# Nanobody variants against a VOC domain-containing protein

Target, a VOC domain-containing protein: MKIPVKRLDHVQICIPFGAEDEARAFYTDLLGFMEIEKPDSLKANGGLWYQVGDIELHIGVEDRDGYNSKSHPAFEVENIDEVRRYLEENGVPTKDEKPIPGVKRFSFRDPFHNRIEFLSKS

Starting nanobody, numbered sequentially along the chain: EVQLVESGGGLVQPGGSLTLSCAASGSIDRFYIMAWYRQAPGKKRELVAGIFFRGSTQYMDSVKGRFTISRDNAKNSVYLQMNSLRAEDTAVYYCAARERGVVRFKYWGQGTLVTVSS

Backbone model:
Amino acid sequence: MKIPVKRLDHVQICIPFGAEDEARAFYTDLLGFMEIEKPDSLKANGGLWYQVGDIELHIGVEDRDGYNSKSHPAFEVENIDEVRRYLEENGVPTKDEKPIPGVKRFSFRDPFHNRIEFLSKS
Amino acid sequence: EVQLVESGGGLVQPGGSLTLSCAASGSIDRFYIMAWYRQAPGKKRELVAGIFFRGSTQYMDSVKGRFTISRDNAKNSVYLQMNSLRAEDTAVYYCAARERGVVRFKYWGQGTLVTVSS
Repeated sequence: MKIPVKRLDHVQICIPFGAEDEARAFYTDLLGFMEIEKPDSLKANGGLWYQVGDIELHIGVEDRDGYNSKSHPAFEVENIDEVRRYLEENGVPTKDEKPIPGVKRFSFRDPFHNRIEFLSKS
Repeated sequence: EVQLVESGGGLVQPGGSLTLSCAASGSIDRFYIMAWYRQAPGKKRELVAGIFFRGSTQYMDSVKGRFTISRDNAKNSVYLQMNSLRAEDTAVYYCAARERGVVRFKYWGQGTLVTVSS
């Protein structure tokens, strides 16, 4: 059987317990992602949910002690050169990635060292 | 209104070290990001390093492993330790700060000159 996947519905990344205010300052205020309400049954778990394009980004909380992973979501964005300048002008360092023909891309890390990639396809 | 004043710039030989300081006239506890920027002659001002509200630090690749940003909230100060300096690090270095919920750096120092030359 081939599993008949329709689309990616959401992805979760994690932050330390009690760090939701700093996550909002990054994801809501800096990145401009639209925070959405969690279901009532999950509100006690902490964390944050966002609508990002046609998927959801879920910010989970966990007992996190030192994070260093190459794992990351990647988002396709418009105006990628302007987006990159915006991040650096607002104190977020960015990193070049190995070139892929027909793709502009770069990565950065949130305040919790989660890796995020932005890309644009020509 | 908070004022930022940089110090510690000067002339240094390649391979040398300097520590830059950024003293604030008031509490830095309210700043979401404090950062160091630099501007070389004829170049645009560029990000060097940032420190976030909970103390997380991040660096541009050009300085990673050589520079260290830190802060001391009790002294209302931010520091940039610069090691293994190179000629391309020659620039005016600026301290900058932005508040929570504000999308731009509102507070900037006047800059301190670092010259790396033989």

All structures, and every verdict on whether a mutation strengthens, weakens or preserves binding, are computed rather than measured.

## CDR1 and Arg54 of CDR2

The first design carries Ile33Tyr in CDR1, where isoleucine only grazes target Asn90 and Gly91. Taken alone, this mutation is predicted to make binding far weaker than in the parent sequence, and it is dropped. No reliable pose emerges, but a tyrosine ring may be too large for the space.

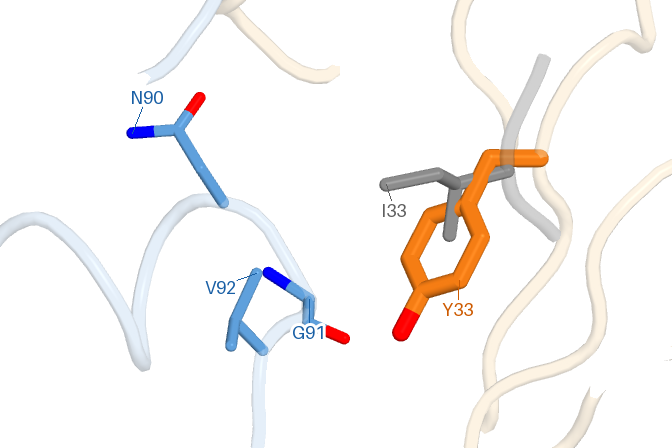
Ile33Tyr laid onto the parent's pose near target Asn90, Gly91 and Val92, with the old side chain gray, the new one orange and target residues blue. Dashes in these pictures mark polar contacts in a single prediction; only those that persist from model to model count as bonds in the text.

Tyr32Leu and Arg54His come together. Binder Tyr32 rests against target Glu22 and Ala25, while binder Arg54 lies on target Ala19 and forms a salt bridge with Glu22. The mutations severely compromise predicted affinity and are not kept. The complex cannot be modelled with confidence. A short, mostly neutral histidine probably gives up the salt bridge, though either mutation could contribute.

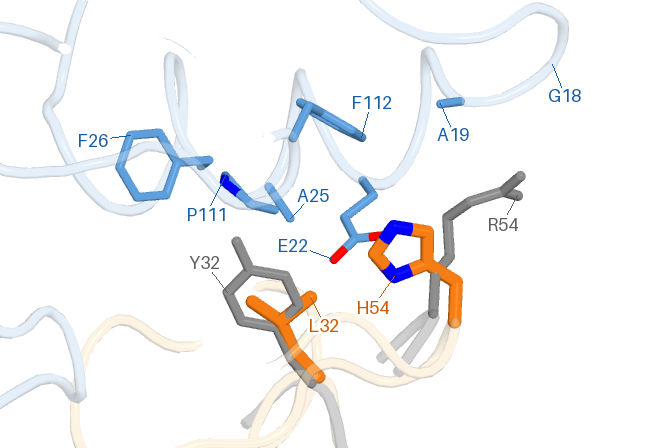
Tyr32Leu and Arg54His beside target Ala19, Glu22, Ala25 and Phe26.

Tyr32Asp and Arg54Phe replace the same neighbours of target Glu22 with an acid and an aromatic ring. In silico, affinity declines steeply, so the parent sequence stays. The pose is unresolved, but removing a positive charge and adding a negative one beside a glutamate is plausibly unfavorable.

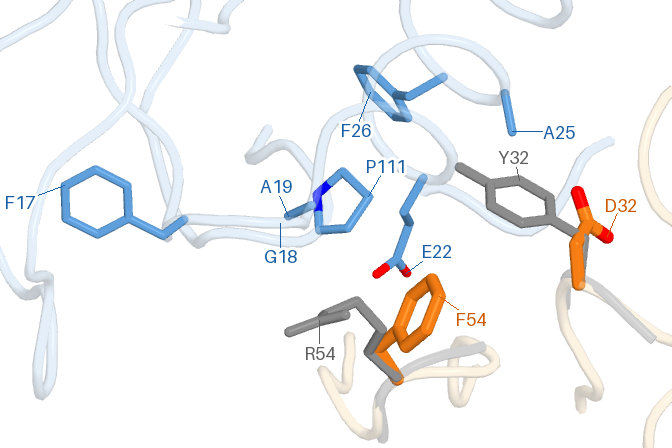
Tyr32Asp and Arg54Phe overlaid on the parent's pose near target Ala19, Glu22 and Ala25.

Arg54Lys changes only the salt-bridge partner of target Glu22 and retains its charge. This variant is expected to bind far less tightly than the parent sequence and is set aside. No dependable pose is available. Charge alone appears insufficient, so the site may need arginine's reach or its flat guanidinium group.

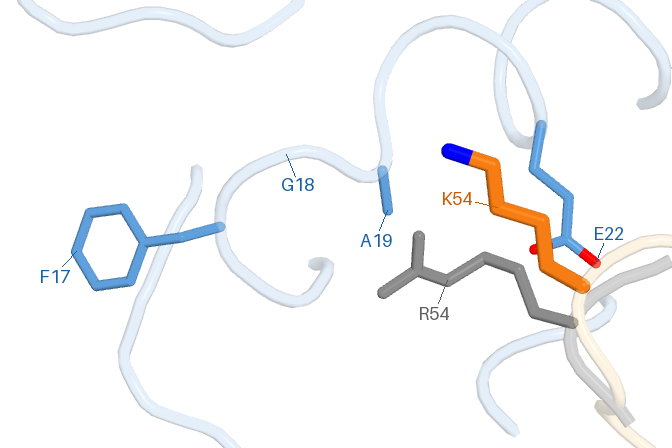
Arg54Lys near target Phe17, Gly18, Ala19 and Glu22.

## CDR3 and the target's Glu89 to Pro93 stretch

Phe105Met replaces a CDR3 ring that lies across target Glu89, Asn90 and Gly91, at the end of a helix. The mutation boosts predicted affinity and joins the parent sequence.

Met105 contacts only target Asn90, and the interface shifts around it. Binder Tyr32 gains a hydrogen bond to the target's Glu22 backbone, while binder Ile33 and Phe52 settle against target Gly91 and Phe26, respectively. Binder Gln58 and Arg98 lose hydrogen bonds to the backbone of target Asp110 and Asn90, and binder Val103 eases off target Tyr86. Flexible methionine may let the other loops seat more closely.

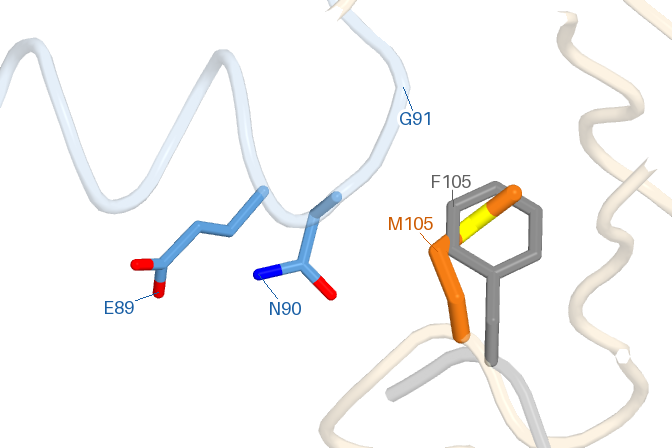
Phe105Met beside target Glu89, Asn90 and Gly91.

The next design combines Asp29Ser and Gln58Asn. Binder Asp29 has no lasting target contact, whereas Gln58 lies against target Pro93 and Arg109 and hydrogen bonds to the latter's backbone. Computed affinity improves, and both mutations are carried forward.

Ser29 still has no steady partner, and Asn58 keeps the packing without the hydrogen bond. Binder Arg100 gains a salt bridge with the target's own Asp29. That bridge may explain the gain, but neither mutation can be credited separately.

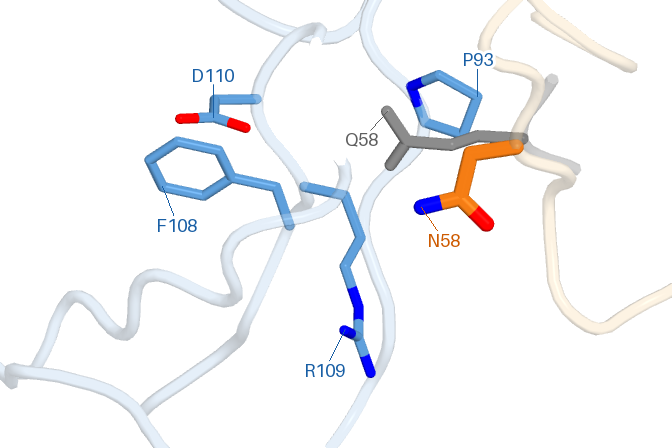
Gln58Asn near target Pro93, Arg109 and Asp110.

## The surface around target Phe26 and Pro111

Tyr32Asn removes a ring that now leans on target Ala25 and Phe26, along with the hydroxyl group it carries. The tyrosine also hydrogen bonds to the backbone of target Glu22 and Phe26. By prediction, the variant may well bind as tightly as the parent sequence, which keeps Tyr32. Asn32 merely brushes target Ala25, and binder Arg54 leaves target Pro111. The contacts do not explain why these losses cost so little.

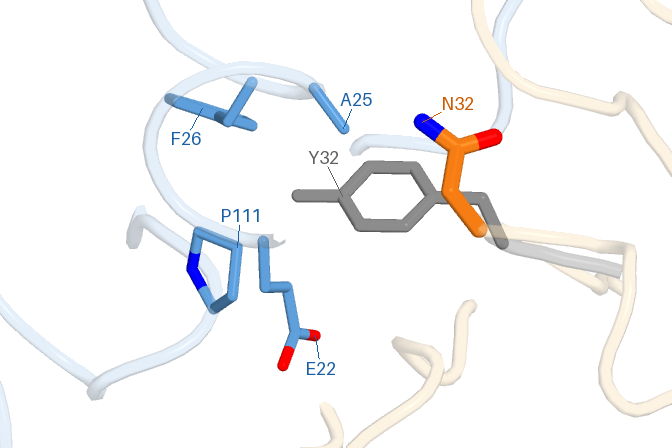
Tyr32Asn beside target Glu22, Ala25 and Phe26.

Phe52Trp is paired with Asn58Val. Binder Phe52 nestles against target Phe26, Asp110 and Pro111, and binder Asn58 against target Pro93 and Arg109. The pair sharply compromises modelled affinity and is dropped. With no trustworthy pose, the cause is uncertain: tryptophan may overfill its site, or branched valine may fit poorly.

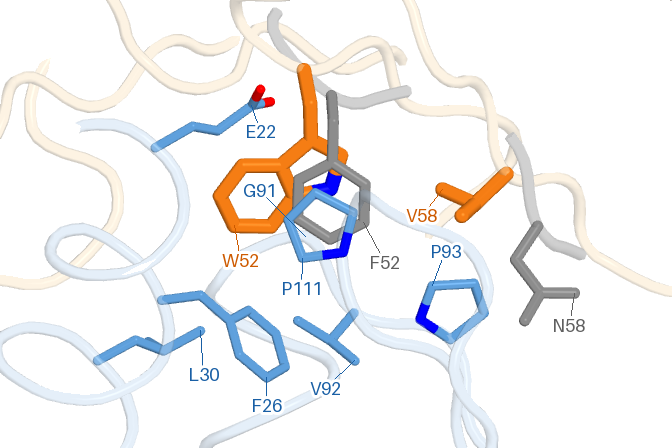
Phe52Trp and Asn58Val near target Phe26, Pro93 and Pro111.

Tyr32Asp and Phe52Met replace both binder rings that contact target Phe26. In silico, affinity falls far below that of the parent sequence, which is retained. The model finds no convincing placement. Since asparagine is tolerated at position 32, the new charge near target Glu22 or the loss of the Phe52 ring is a likelier cause than losing tyrosine alone.

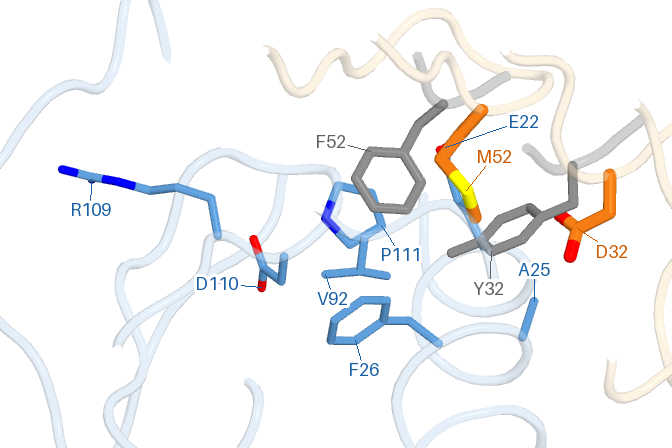
Tyr32Asp and Phe52Met near target Glu22, Phe26 and Pro111.

Arg54Asn comes with Asn58Leu. Binder Arg54 here bridges to target Glu22 and touches Pro111 and Phe112, while binder Asn58 meets target Pro93 and Arg109. The variant is predicted to bind much less tightly and is not adopted. Its pose is uncertain. Losing arginine could be explanation enough, as Arg54Lys suggests, so leucine's effect remains unknown.

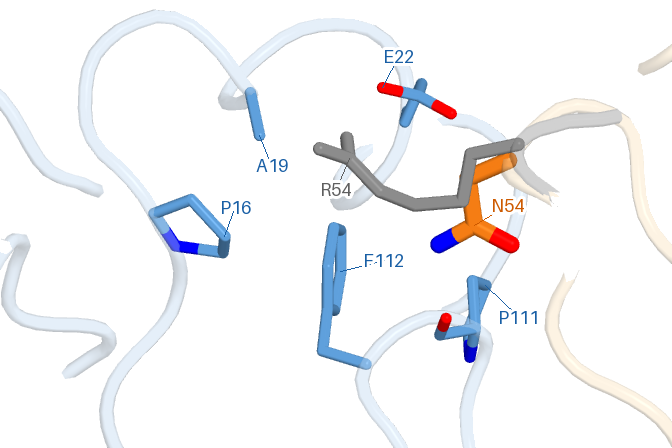
Arg54Asn laid onto the parent's pose near target Glu22, Pro111 and Phe112.

## Light contacts near target Asn90 and His113

Gly50Tyr and Val103Gln alter glancing contacts, those of binder Gly50 with target Gly91 and Pro93 and of binder Val103 with target Tyr86 and Asn90. The mutations greatly reduce predicted affinity, and neither is kept. No firm pose results. Glycine may leave clearance that a ring would block, though the glutamine could also matter.

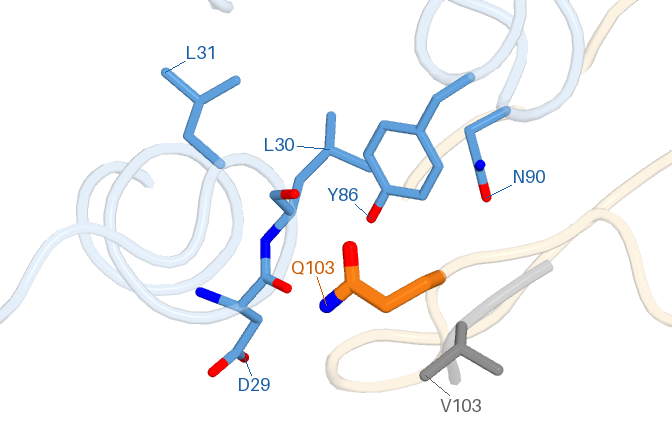
Val103Gln overlaid on the parent's pose near target Leu30, Tyr86 and Asn90.

Thr57Ile and Arg104Lys change binder residues that just reach target His113 and Asn90, respectively. Computed affinity declines, and the parent sequence stands. Both light contacts persist, but binder Arg54 comes off target Pro111 and binder Arg100 loses its salt bridge with target Asp29. The cost may therefore be indirect.

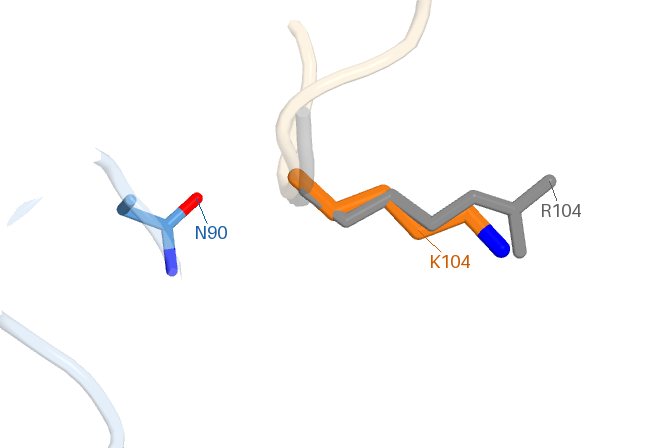
Arg104Lys beside target Asn90.

Ile33Gln and Gly101Asn introduce amides where binder Ile33 sits on target Gly91 and binder Gly101 skims target Asp29. Taken together, they are expected to weaken binding greatly and are discarded. The binding mode is unresolved. Burying a polar group at 33 or restricting the CDR3 backbone at 101 could each be responsible.

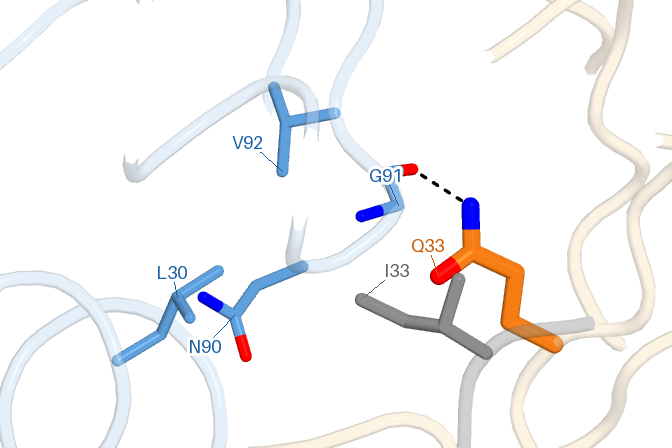
Ile33Gln near target Leu30, Asn90, Gly91 and Val92.

## CDR2 along target Pro93 and Pro111

Gly50Arg is combined with Ser56Asn. Binder Gly50 lies just within reach of target Gly91 and Pro93, while binder Ser56 touches target Pro111 and hydrogen bonds to its backbone. The pair heavily compromises modelled affinity, leaving the parent sequence unchanged. There is no reliable structure, but both residues grow, so crowding is plausible.

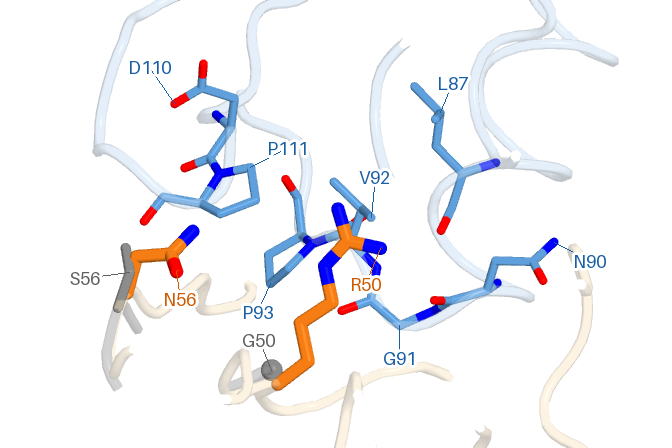
Gly50Arg and Ser56Asn laid onto the parent's pose near target Gly91, Pro93 and Pro111.

Ser56Ile puts a branched hydrocarbon in place of the serine that bonds to the target's Pro111 backbone. In silico, affinity drops sharply, and serine stays. Although the variant cannot be placed confidently, the result suggests that this position needs a small side chain, perhaps specifically one with a hydroxyl.

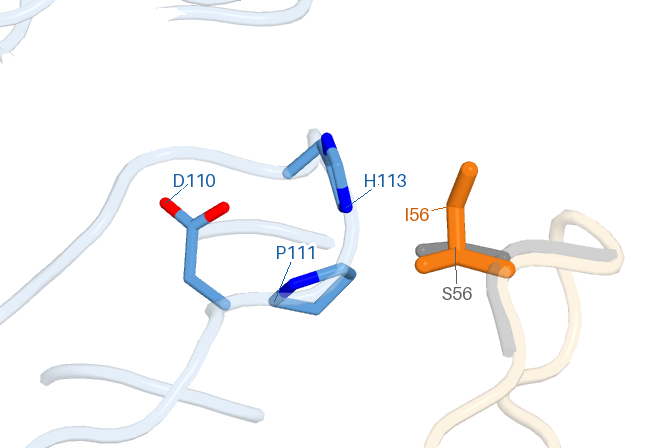
Ser56Ile beside target Asp110, Pro111 and His113.

Phe52Tyr adds a hydroxyl to the ring contacting target Phe26, Asp110 and Pro111, and Asn58Asp adds a charge beside target Pro93 and Arg109. The variant is predicted to bind about as tightly as the parent sequence and is not carried forward.

Both residues keep their packing. Tyr52 hydrogen bonds to the target's Arg109 backbone, and Asp58 forms a salt bridge with target Lys95. However, binder Asp61 loses its own bridge to that lysine, and target Pro111 loses its hydrogen bond from binder Ser56 and its contact with binder Arg54. Gains and losses appear to cancel.

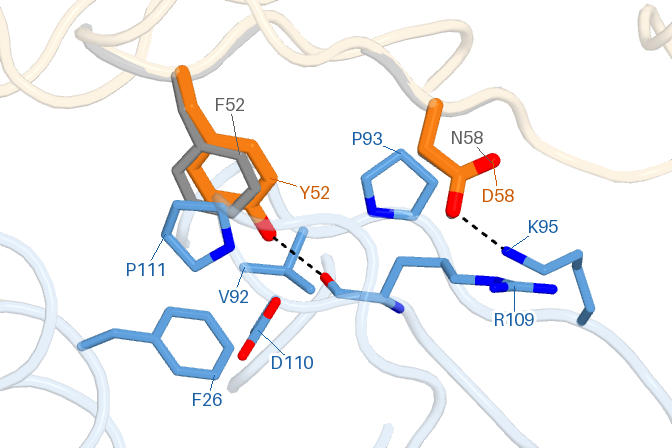
Phe52Tyr and Asn58Asp near target Phe26, Lys95, Arg109 and Pro111.

Thr57Ala trims a binder residue that grazes target His113, and Val102Glu changes one with no persistent target contact. The mutations boost predicted affinity, and both are kept. Ala57 still grazes His113, Glu102 finds no steady partner, and binder Arg54 loses contact with target Pro111. These contacts do not account for the improvement.

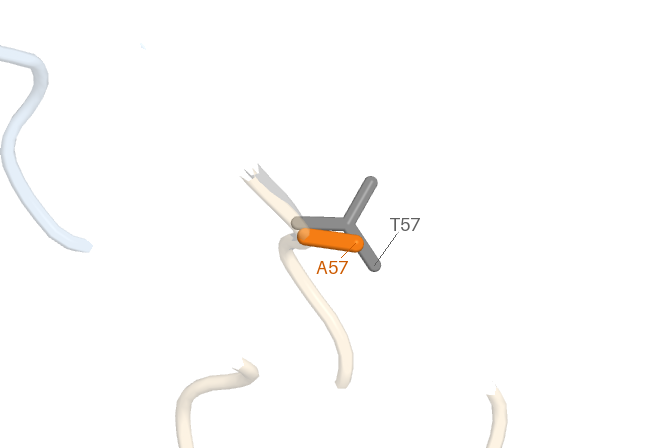
Thr57Ala, with no target residue close enough to be drawn.

## The whole interface

The best-ranked design carries Asp29Ser, Thr57Ala, Gln58Asn, Val102Glu and Phe105Met. It is predicted to bind far better than the starting nanobody, and its interface is modelled with confidence.

Final sequence: EVQLVESGGGLVQPGGSLTLSCAASGSISRFYIMAWYRQAPGKKRELVAGIFFRGSANYMDSVKGRFTISRDNAKNSVYLQMNSLRAEDTAVYYCAARERGEVRMKYWGQGTLVTVSS

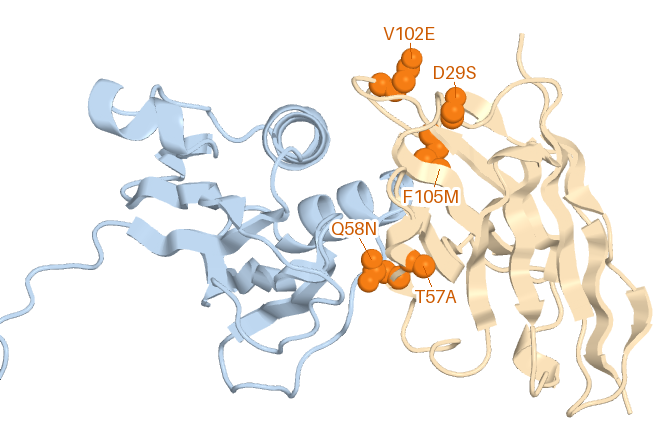
The final complex, with the target pale blue, the binder pale orange and side chains that differ from the start as orange spheres.

The predictions favor arginine at binder position 54 for target Glu22, serine at 56 against target Pro111, and methionine over phenylalanine at 105 beside target Asn90. They also favor isoleucine over tyrosine at 33, against target Gly91. Single mutations support each of these choices.

Paired mutations point less firmly to glycine at binder position 50, phenylalanine or tyrosine at 52 against target Phe26, and a short polar residue at 58 against target Pro93. The salt bridge from binder Arg100 to target Asp29 also looks worth preserving, whereas binder position 32 accepts asparagine despite tyrosine's broad contacts.

The binder's framework contributes too, though it is never varied. Its Tyr37 hydrogen bonds to the backbone of target Glu88, Glu89 and Gly91, its Leu47 and Met60 cover target Glu88 and Pro93, and its Asp61 pairs with target Lys95.

The predictions argue against replacing binder Arg54, even with lysine, and against adding bulk at binder positions 33, 50 or 56. A light contact here need not mean there is room to fill, and a new salt bridge may add nothing if it displaces an existing one.